Mutating a Minibinder Against a Paenibacillus Phosphopantetheine-Binding Protein

The target is a phosphopantetheine-binding protein from Paenibacillus.

Target sequence: MLQTINETVLLILKRNLELDEGDSLELDDDLLLLGINSINFIRIVVDFETEFGFEFGEEELDYNLFRTAGKLIEYIENKLEGVA

Starting binder sequence: SSSSSSSSERRRRMRARLLELQRQFLRQLRRARRARAAAESEEEAEEAEESVEEAERELEEYIDFLDEEAA

Structure prediction before any mutation:
Amino acid sequence: MLQTINETVLLILKRNLELDEGDSLELDDDLLLLGINSINFIRIVVDFETEFGFEFGEEELDYNLFRTAGKLIEYIENKLEGVA
Amino acid sequence: SSSSSSSSERRRRMRARLLELQRQFLRQLRRARRARAAAESEEEAEEAEESVEEAERELEEYIDFLDEEAA
């Protein structure tokens, strides 16, 4: 079964923020309120890199740029669309 | 007046140090993920993870230091 980018991002976020896979995570939920910080954000980034096959730029390690899952998805989509 | 300038420089150095530690943590995590994929034994995988834990601990300690300085 193929998973969408959205489904993959939400699973990785839930795993790293200690949410159950059945829990609801909306694209506009505030990730700071869900427990994202400077440390677990780096873990999240590497998980995305592993799953999607690209590397984040080191200047893009500021989790304030990605306050919601929606912003992360937009970034990943742009990276993947630019690969071709 | 001079204290304002000195304070701004100290904040810049502290932010630069934070970014440096985040970059180190990122690089160690990337290394550990590649090493785990290539590891032939649990010992090799554990050694790579120990390097990650050390980098993470250094970052955590510095964040705690920054929180104490801001208090």

All structures and changes in binding described here come from prediction, not measurement.

The first variant, R15K/F25Y/R30M/E60D, ranks far lower than the starting design, which remains the incumbent. In the incumbent, the binder's F25 lies against target I39, I42 and R43, while its R30 forms salt bridges with target E49 and E55 and a hydrogen bond to the backbone of F56. Methionine cannot supply these polar interactions, a plausible cause, but the variant has no reliable pose in which to check.

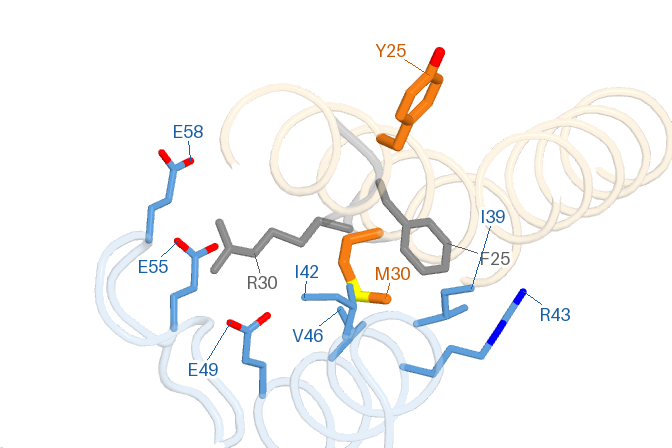
R30M and F25Y, with the variant laid onto the earlier pose, near target I39, I42, R43, E49 and E55; old side chains are gray, new ones orange and target residues blue. In every panel, a dashed line is a polar contact in that particular model; the discussion ignores those that don't recur across predictions.

F25A/L29V is predicted to bind far more weakly. Both mutations shrink hydrophobic side chains on the binder's first helix. Alanine only grazes target I42, giving up phenylalanine's contacts with I39 and R43, and valine keeps V46 but falls short of I42 and R43. This nonpolar patch appears to need side chains large enough to cover it.

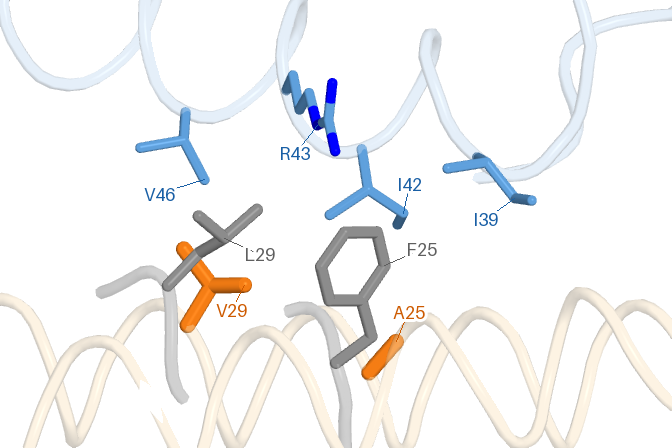
L29V and F25A with target I39, I42, R43 and V46.

With R23N/R27N, the ranking is essentially unchanged. The binder's R23 loses its salt bridge to target E58, leaving asparagine just brushing L61, and position 27 loses a marginal contact with E58. A salt bridge exposed to water often contributes little, which may be the case here.

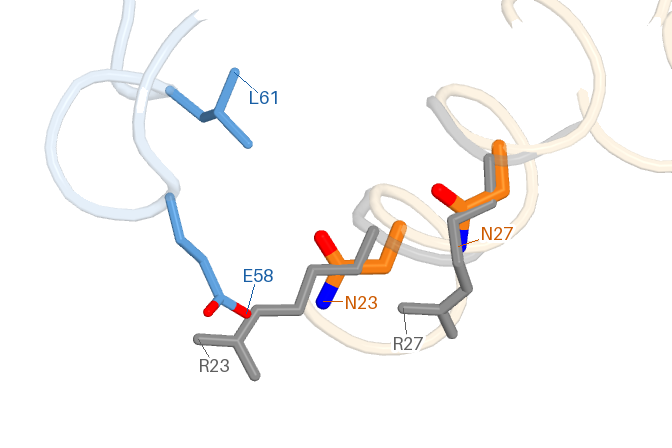
R23N and R27N with target E58 and L61.

Predicted affinity falls sharply for F25Y/R27K/L29G/R30K, which cannot be placed on the target with confidence. Glycine removes the side chain that met target I42, R43 and V46, and it tends to destabilize helices. Lysine preserves the charge of the binder's R30 but lacks the branched guanidinium group that can engage several partners at once. Either loss could matter.

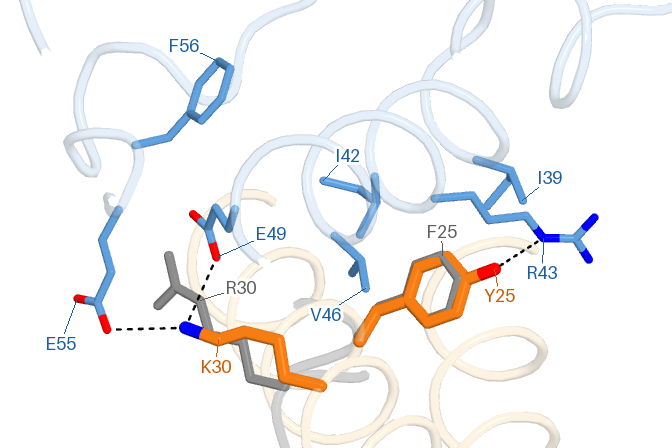
R30K and F25Y with target I39, I42, R43, E49, E55 and F56.

F25L/E56N/L59Y/E60L also ranks far below the incumbent. All four original binder residues touch target I39, and E56 additionally pairs with target R43. The variant reshapes much of the enclosure around that isoleucine at once, and without a dependable pose the damage cannot be traced to one mutation.

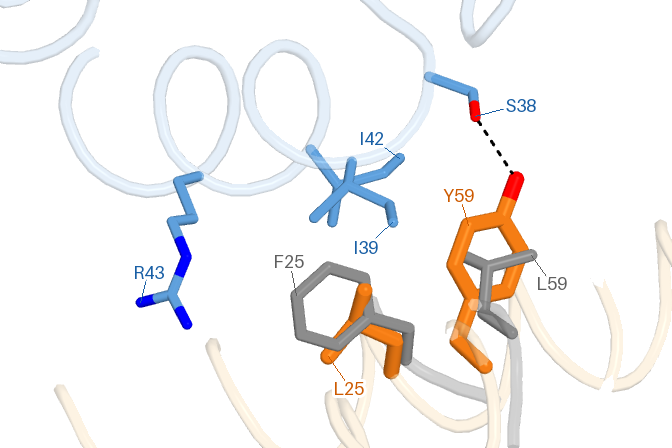
L59Y and F25L with target S38, I39, I42 and R43.

For F25D/I63N, the modelled interface deteriorates severely, and no clear binding arrangement emerges. Two hydrophobic binder residues that contacted target I39 become polar, one of them charged. Such groups are costly to strip of water against a hydrocarbon surface, a likely reason for the result.

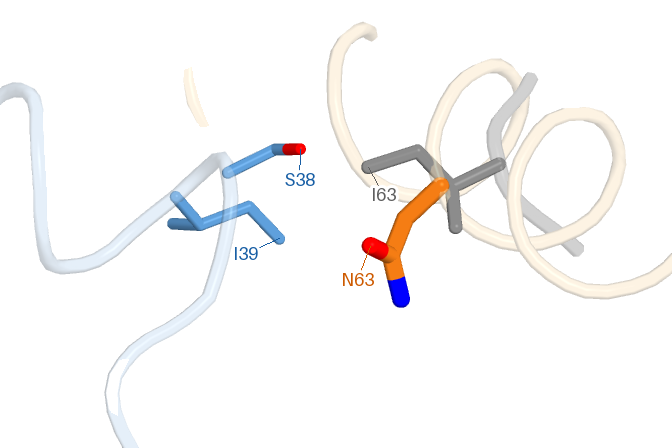
I63N, with the variant laid onto the earlier pose, beside target S38 and I39.

R15K/R27Q/R34D/E56K ranks about level with the incumbent. The binder's R15, R27 and R34 had only glancing contacts to lose. More instructive is position 56, where lysine replaces a salt bridge to target R43 with a nearby like charge, yet still rests against I39. The binder's Q22 also settles against target I42. The charge pair seems dispensable, at least in this combination.

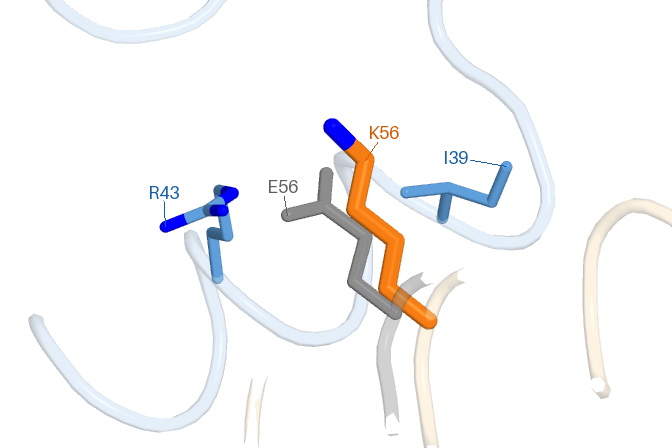
E56K with target I39 and R43.

R23E/E56F/E60I/I63F is predicted to bind much more weakly and has no trustworthy pose. It puts an acid where the binder faced target E58, and three rigid or branched hydrophobic residues where the second helix met target I39. Repulsion and crowding are both possible; adding hydrophobic bulk does not guarantee a better fit.

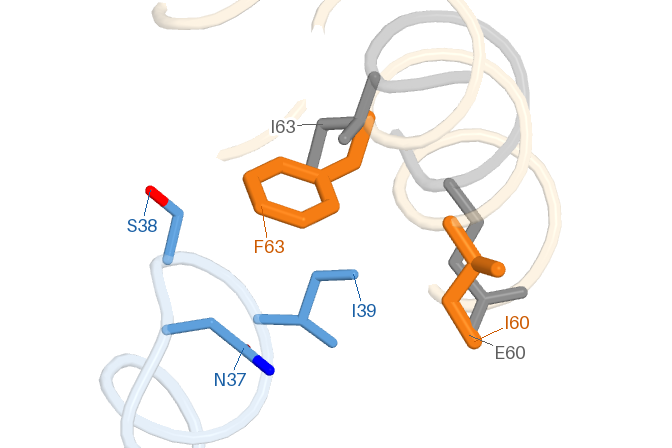
I63F and E60I with target N37, S38 and I39.

R15Q/E60R leaves predicted affinity about where it was. The binder's position 15 gives up a faint contact with target D62, and arginine at 60 leans on target I39 as glutamate did. Since charge reversal is tolerated, this contact probably depends on the methylene groups the two side chains share.

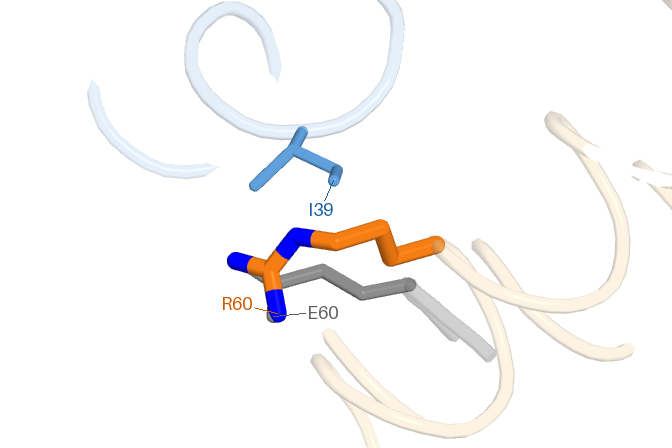
E60R with target I39.

The ranking drops steeply with F25W/R34Y/E56V/E60S, whose placement on the target is uncertain. Tryptophan may be too large for the space the binder's F25 occupies beside target I39, I42 and R43. Valine and serine, meanwhile, shorten two side chains that reached I39, and both favor helices less than glutamate does.

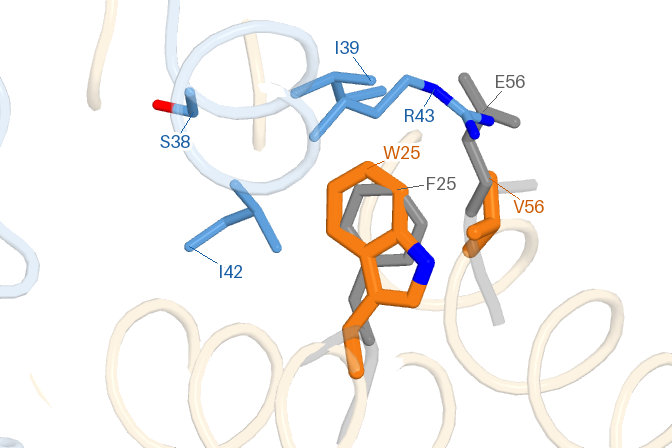
F25W and E56V with target S38, I39, I42 and R43.

L29R/R33L/V52Q/L59F ranks far lower, again without a credible pose. The binder's L29 sat against target I42, R43 and V46, so arginine would bring a positive charge to a largely nonpolar site beside another arginine. Leucine at 33 also cannot keep the salt bridge to target D47. These are reasonable suspects, though the other mutations may contribute.

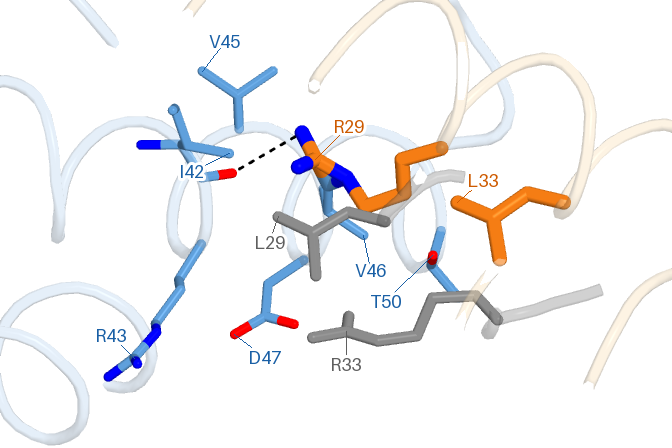
L29R and R33L with target I42, R43, V46 and D47.

Q22M/I63M is predicted to bind more tightly and becomes the incumbent. Glutamine at binder position 22 only skimmed the target, whereas methionine nestles against S38 and I42. M63 keeps the contact with target I39 and extends to N37, and the binder's L59 now reaches S38. Flexible, nonpolar methionine seems well suited to filling out the edge of this patch, although the two mutations cannot be credited separately.

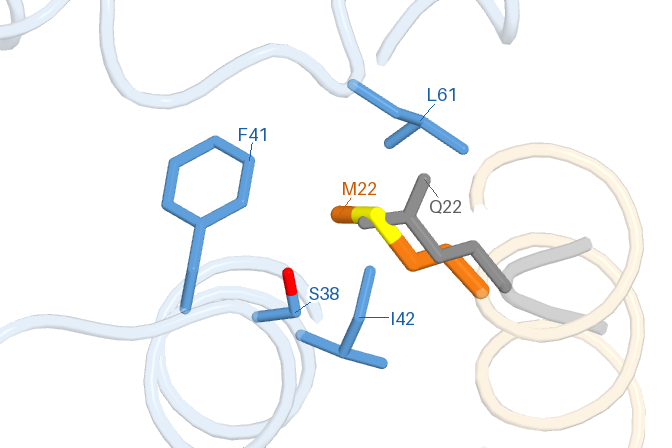
Q22M with target S38, F41, I42 and L61.

E53A/A70L makes no appreciable difference to the ranking and is not kept. Both positions lie on the binder's second helix, and neither holds a lasting contact with the target before or after mutation.

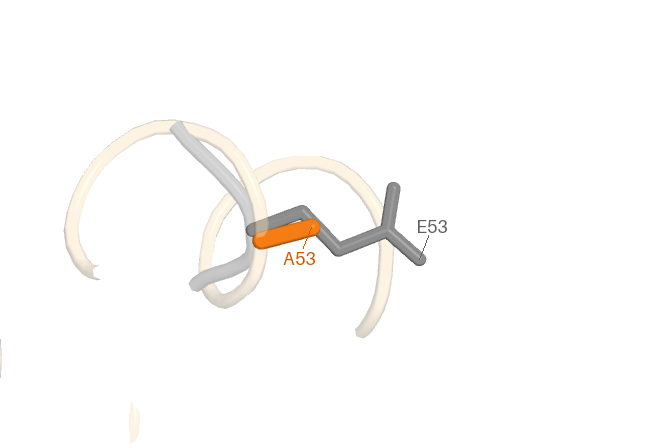
E53A, with no target residue close enough to be drawn.

With L26Y/R30N, predicted affinity falls a long way and the pose becomes unreliable. The binder's L26 fits against target I42 and L61, where a tyrosine ring may not find room. Asparagine at 30 is neutral and probably too short to span target E49, E55 and the F56 backbone.

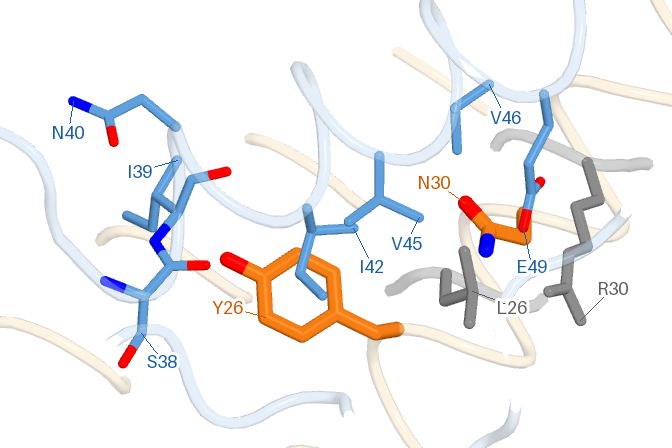
L26Y and R30N, with the variant laid onto the earlier pose, near target I42, V45, V46 and E49.

L26S/R30L likewise ranks far lower and yields no convincing complex. Serine offers little nonpolar surface to target I42 and L61, and leucine offers no charge to E49 and E55. Every replacement of the binder's R30 so far accompanies a large loss, suggesting that it anchors the interface, though it is never mutated alone.

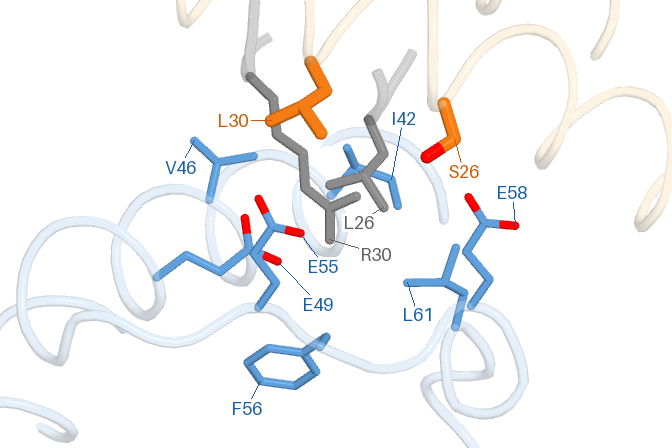
R30L and L26S, with the variant laid onto the earlier pose, near target I42, E49, E55, F56 and L61.

The modelled interface improves with S2P/E9A/L19Y/E58R, the new incumbent. Leucine at binder position 19 scarcely reached target L61; tyrosine lies against L61 and D62 and hydrogen-bonds to D62. A ring tipped with a hydroxyl suits such a pairing of nonpolar and acidic neighbors. Binder positions 2, 9 and 58 make no persistent target contact, so L19Y is the likeliest contributor, though indirect effects remain possible.

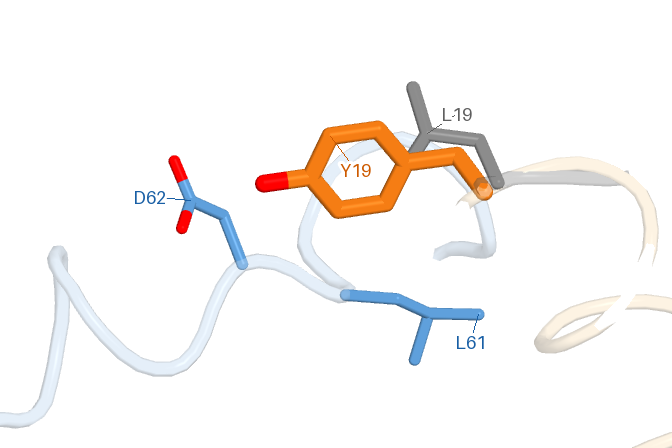
L19Y with target L61 and D62.

A32L/A70L ranks higher still and is carried forward. Neither leucine makes steady contact with the target, but other binder residues shift. R23 gains contact with target L61, while R33 trades its salt bridge to D47 and its nonpolar contact with V46 for a salt bridge to E49 and a hydrogen bond to the V46 backbone. A70L showed no benefit alongside E53A, which points tentatively to A32L, perhaps acting through the binder's own packing. Direct contacts of the mutated residues do not explain the gain.

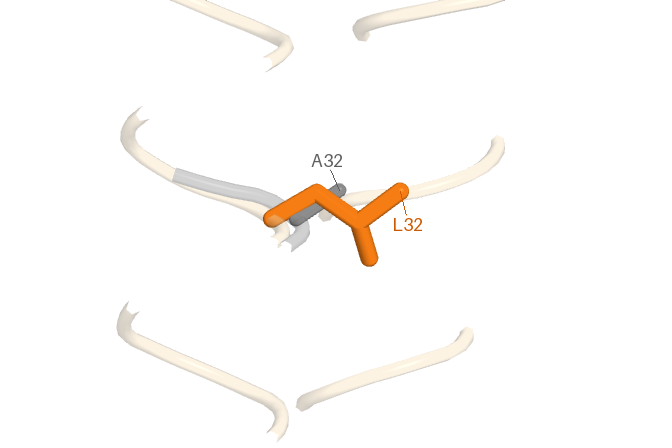
A32L, with no target residue near enough to be drawn.

S3P/Y19M/M22Q/F25Y is predicted to bind more weakly than the incumbent. Methionine at binder position 19 loses the hold on target D62, and the binder's L59 slips away from S38. Other contacts survive: Q22 still touches target S38 and I42, adding a hydrogen bond to the S38 backbone, and Y25 keeps phenylalanine's contacts, adding one to R43. These bonds apparently do not offset the losses. Tyrosine can nevertheless fit at 25, so it need not be what undid the earlier variants containing F25Y.

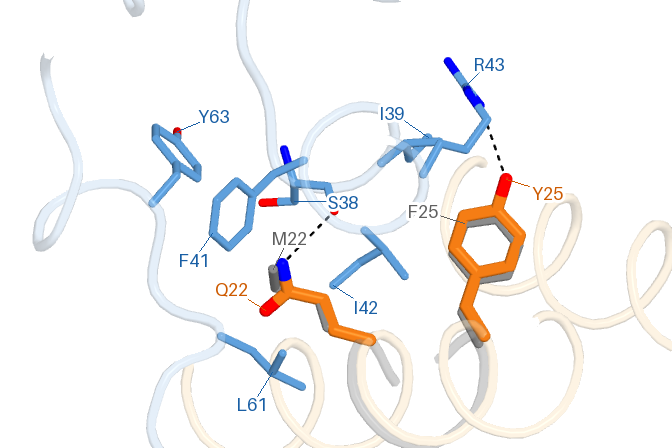
M22Q and F25Y with target S38, I39, I42, R43 and L61.

E53A/E60Q ranks much the same as the incumbent, which stays in place. Binder position 53 remains out of contact, and glutamine at 60 rests on target I39 just as glutamate and arginine do, again suggesting that charge matters little there. The binder's R23 loses its contact with target L61 at no evident cost.

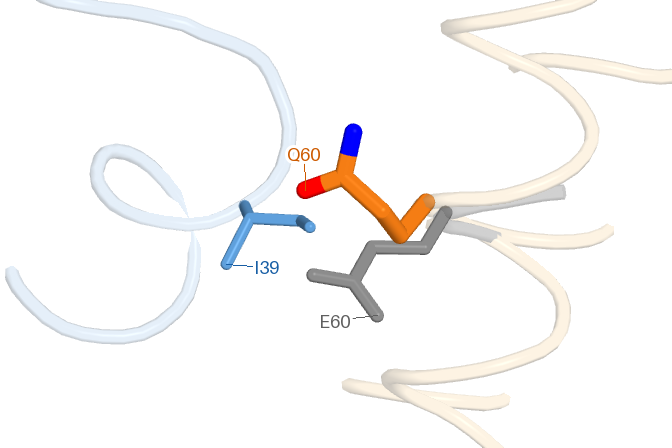
E60Q with target I39.

The best design overall therefore carries S2P/E9A/L19Y/Q22M/A32L/E58R/I63M/A70L. It ranks far higher than the starting design, and its interface is predicted with confidence.

Final binder sequence: SPSSSSSSARRRRMRARLYELMRQFLRQLRRLRRARAAAESEEEAEEAEESVEEAERRLEEYMDFLDEELA

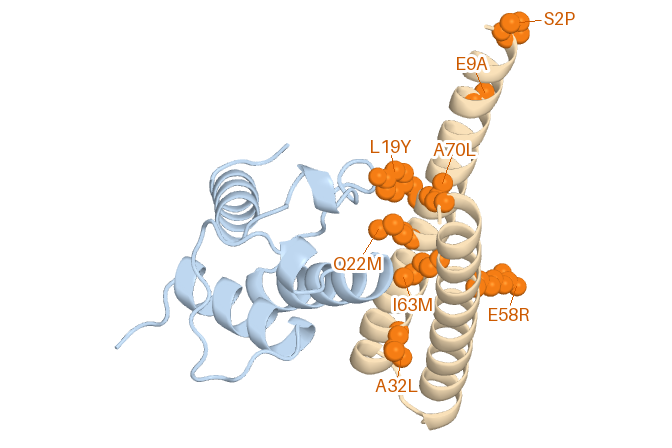
The whole final complex, with the target pale blue, the binder pale orange and side chains that differ from the start as orange spheres.

The predictions favor a binder that closely covers the target's hydrophobic I39, I42, V46 and L61. On the binder's first helix, that means phenylalanine at 25 and leucines at 26 and 29. On the second, L59 and M63 enclose target I39, helped by long side chains at 56 and 60 whose charge appears unimportant. Methionine at binder position 22 extends the coverage toward target S38, and tyrosine at 19 adds both packing and a hydrogen bond at target D62.

Beside this patch, the models favor arginines at binder positions 30 and 33, which engage target E49 and E55 as well as backbone groups of F56 and V46. The binder's salt bridges to target E58 and R43 appear more expendable. Leucine at binder position 32 may help indirectly. The changes to avoid, judging from variants that each carry several mutations, are replacing the binder's R30, putting small or charged residues at 25, 26 or 29, and crowding the central contacts with much bulkier side chains. The predicted gains come from keeping that center intact and building around it.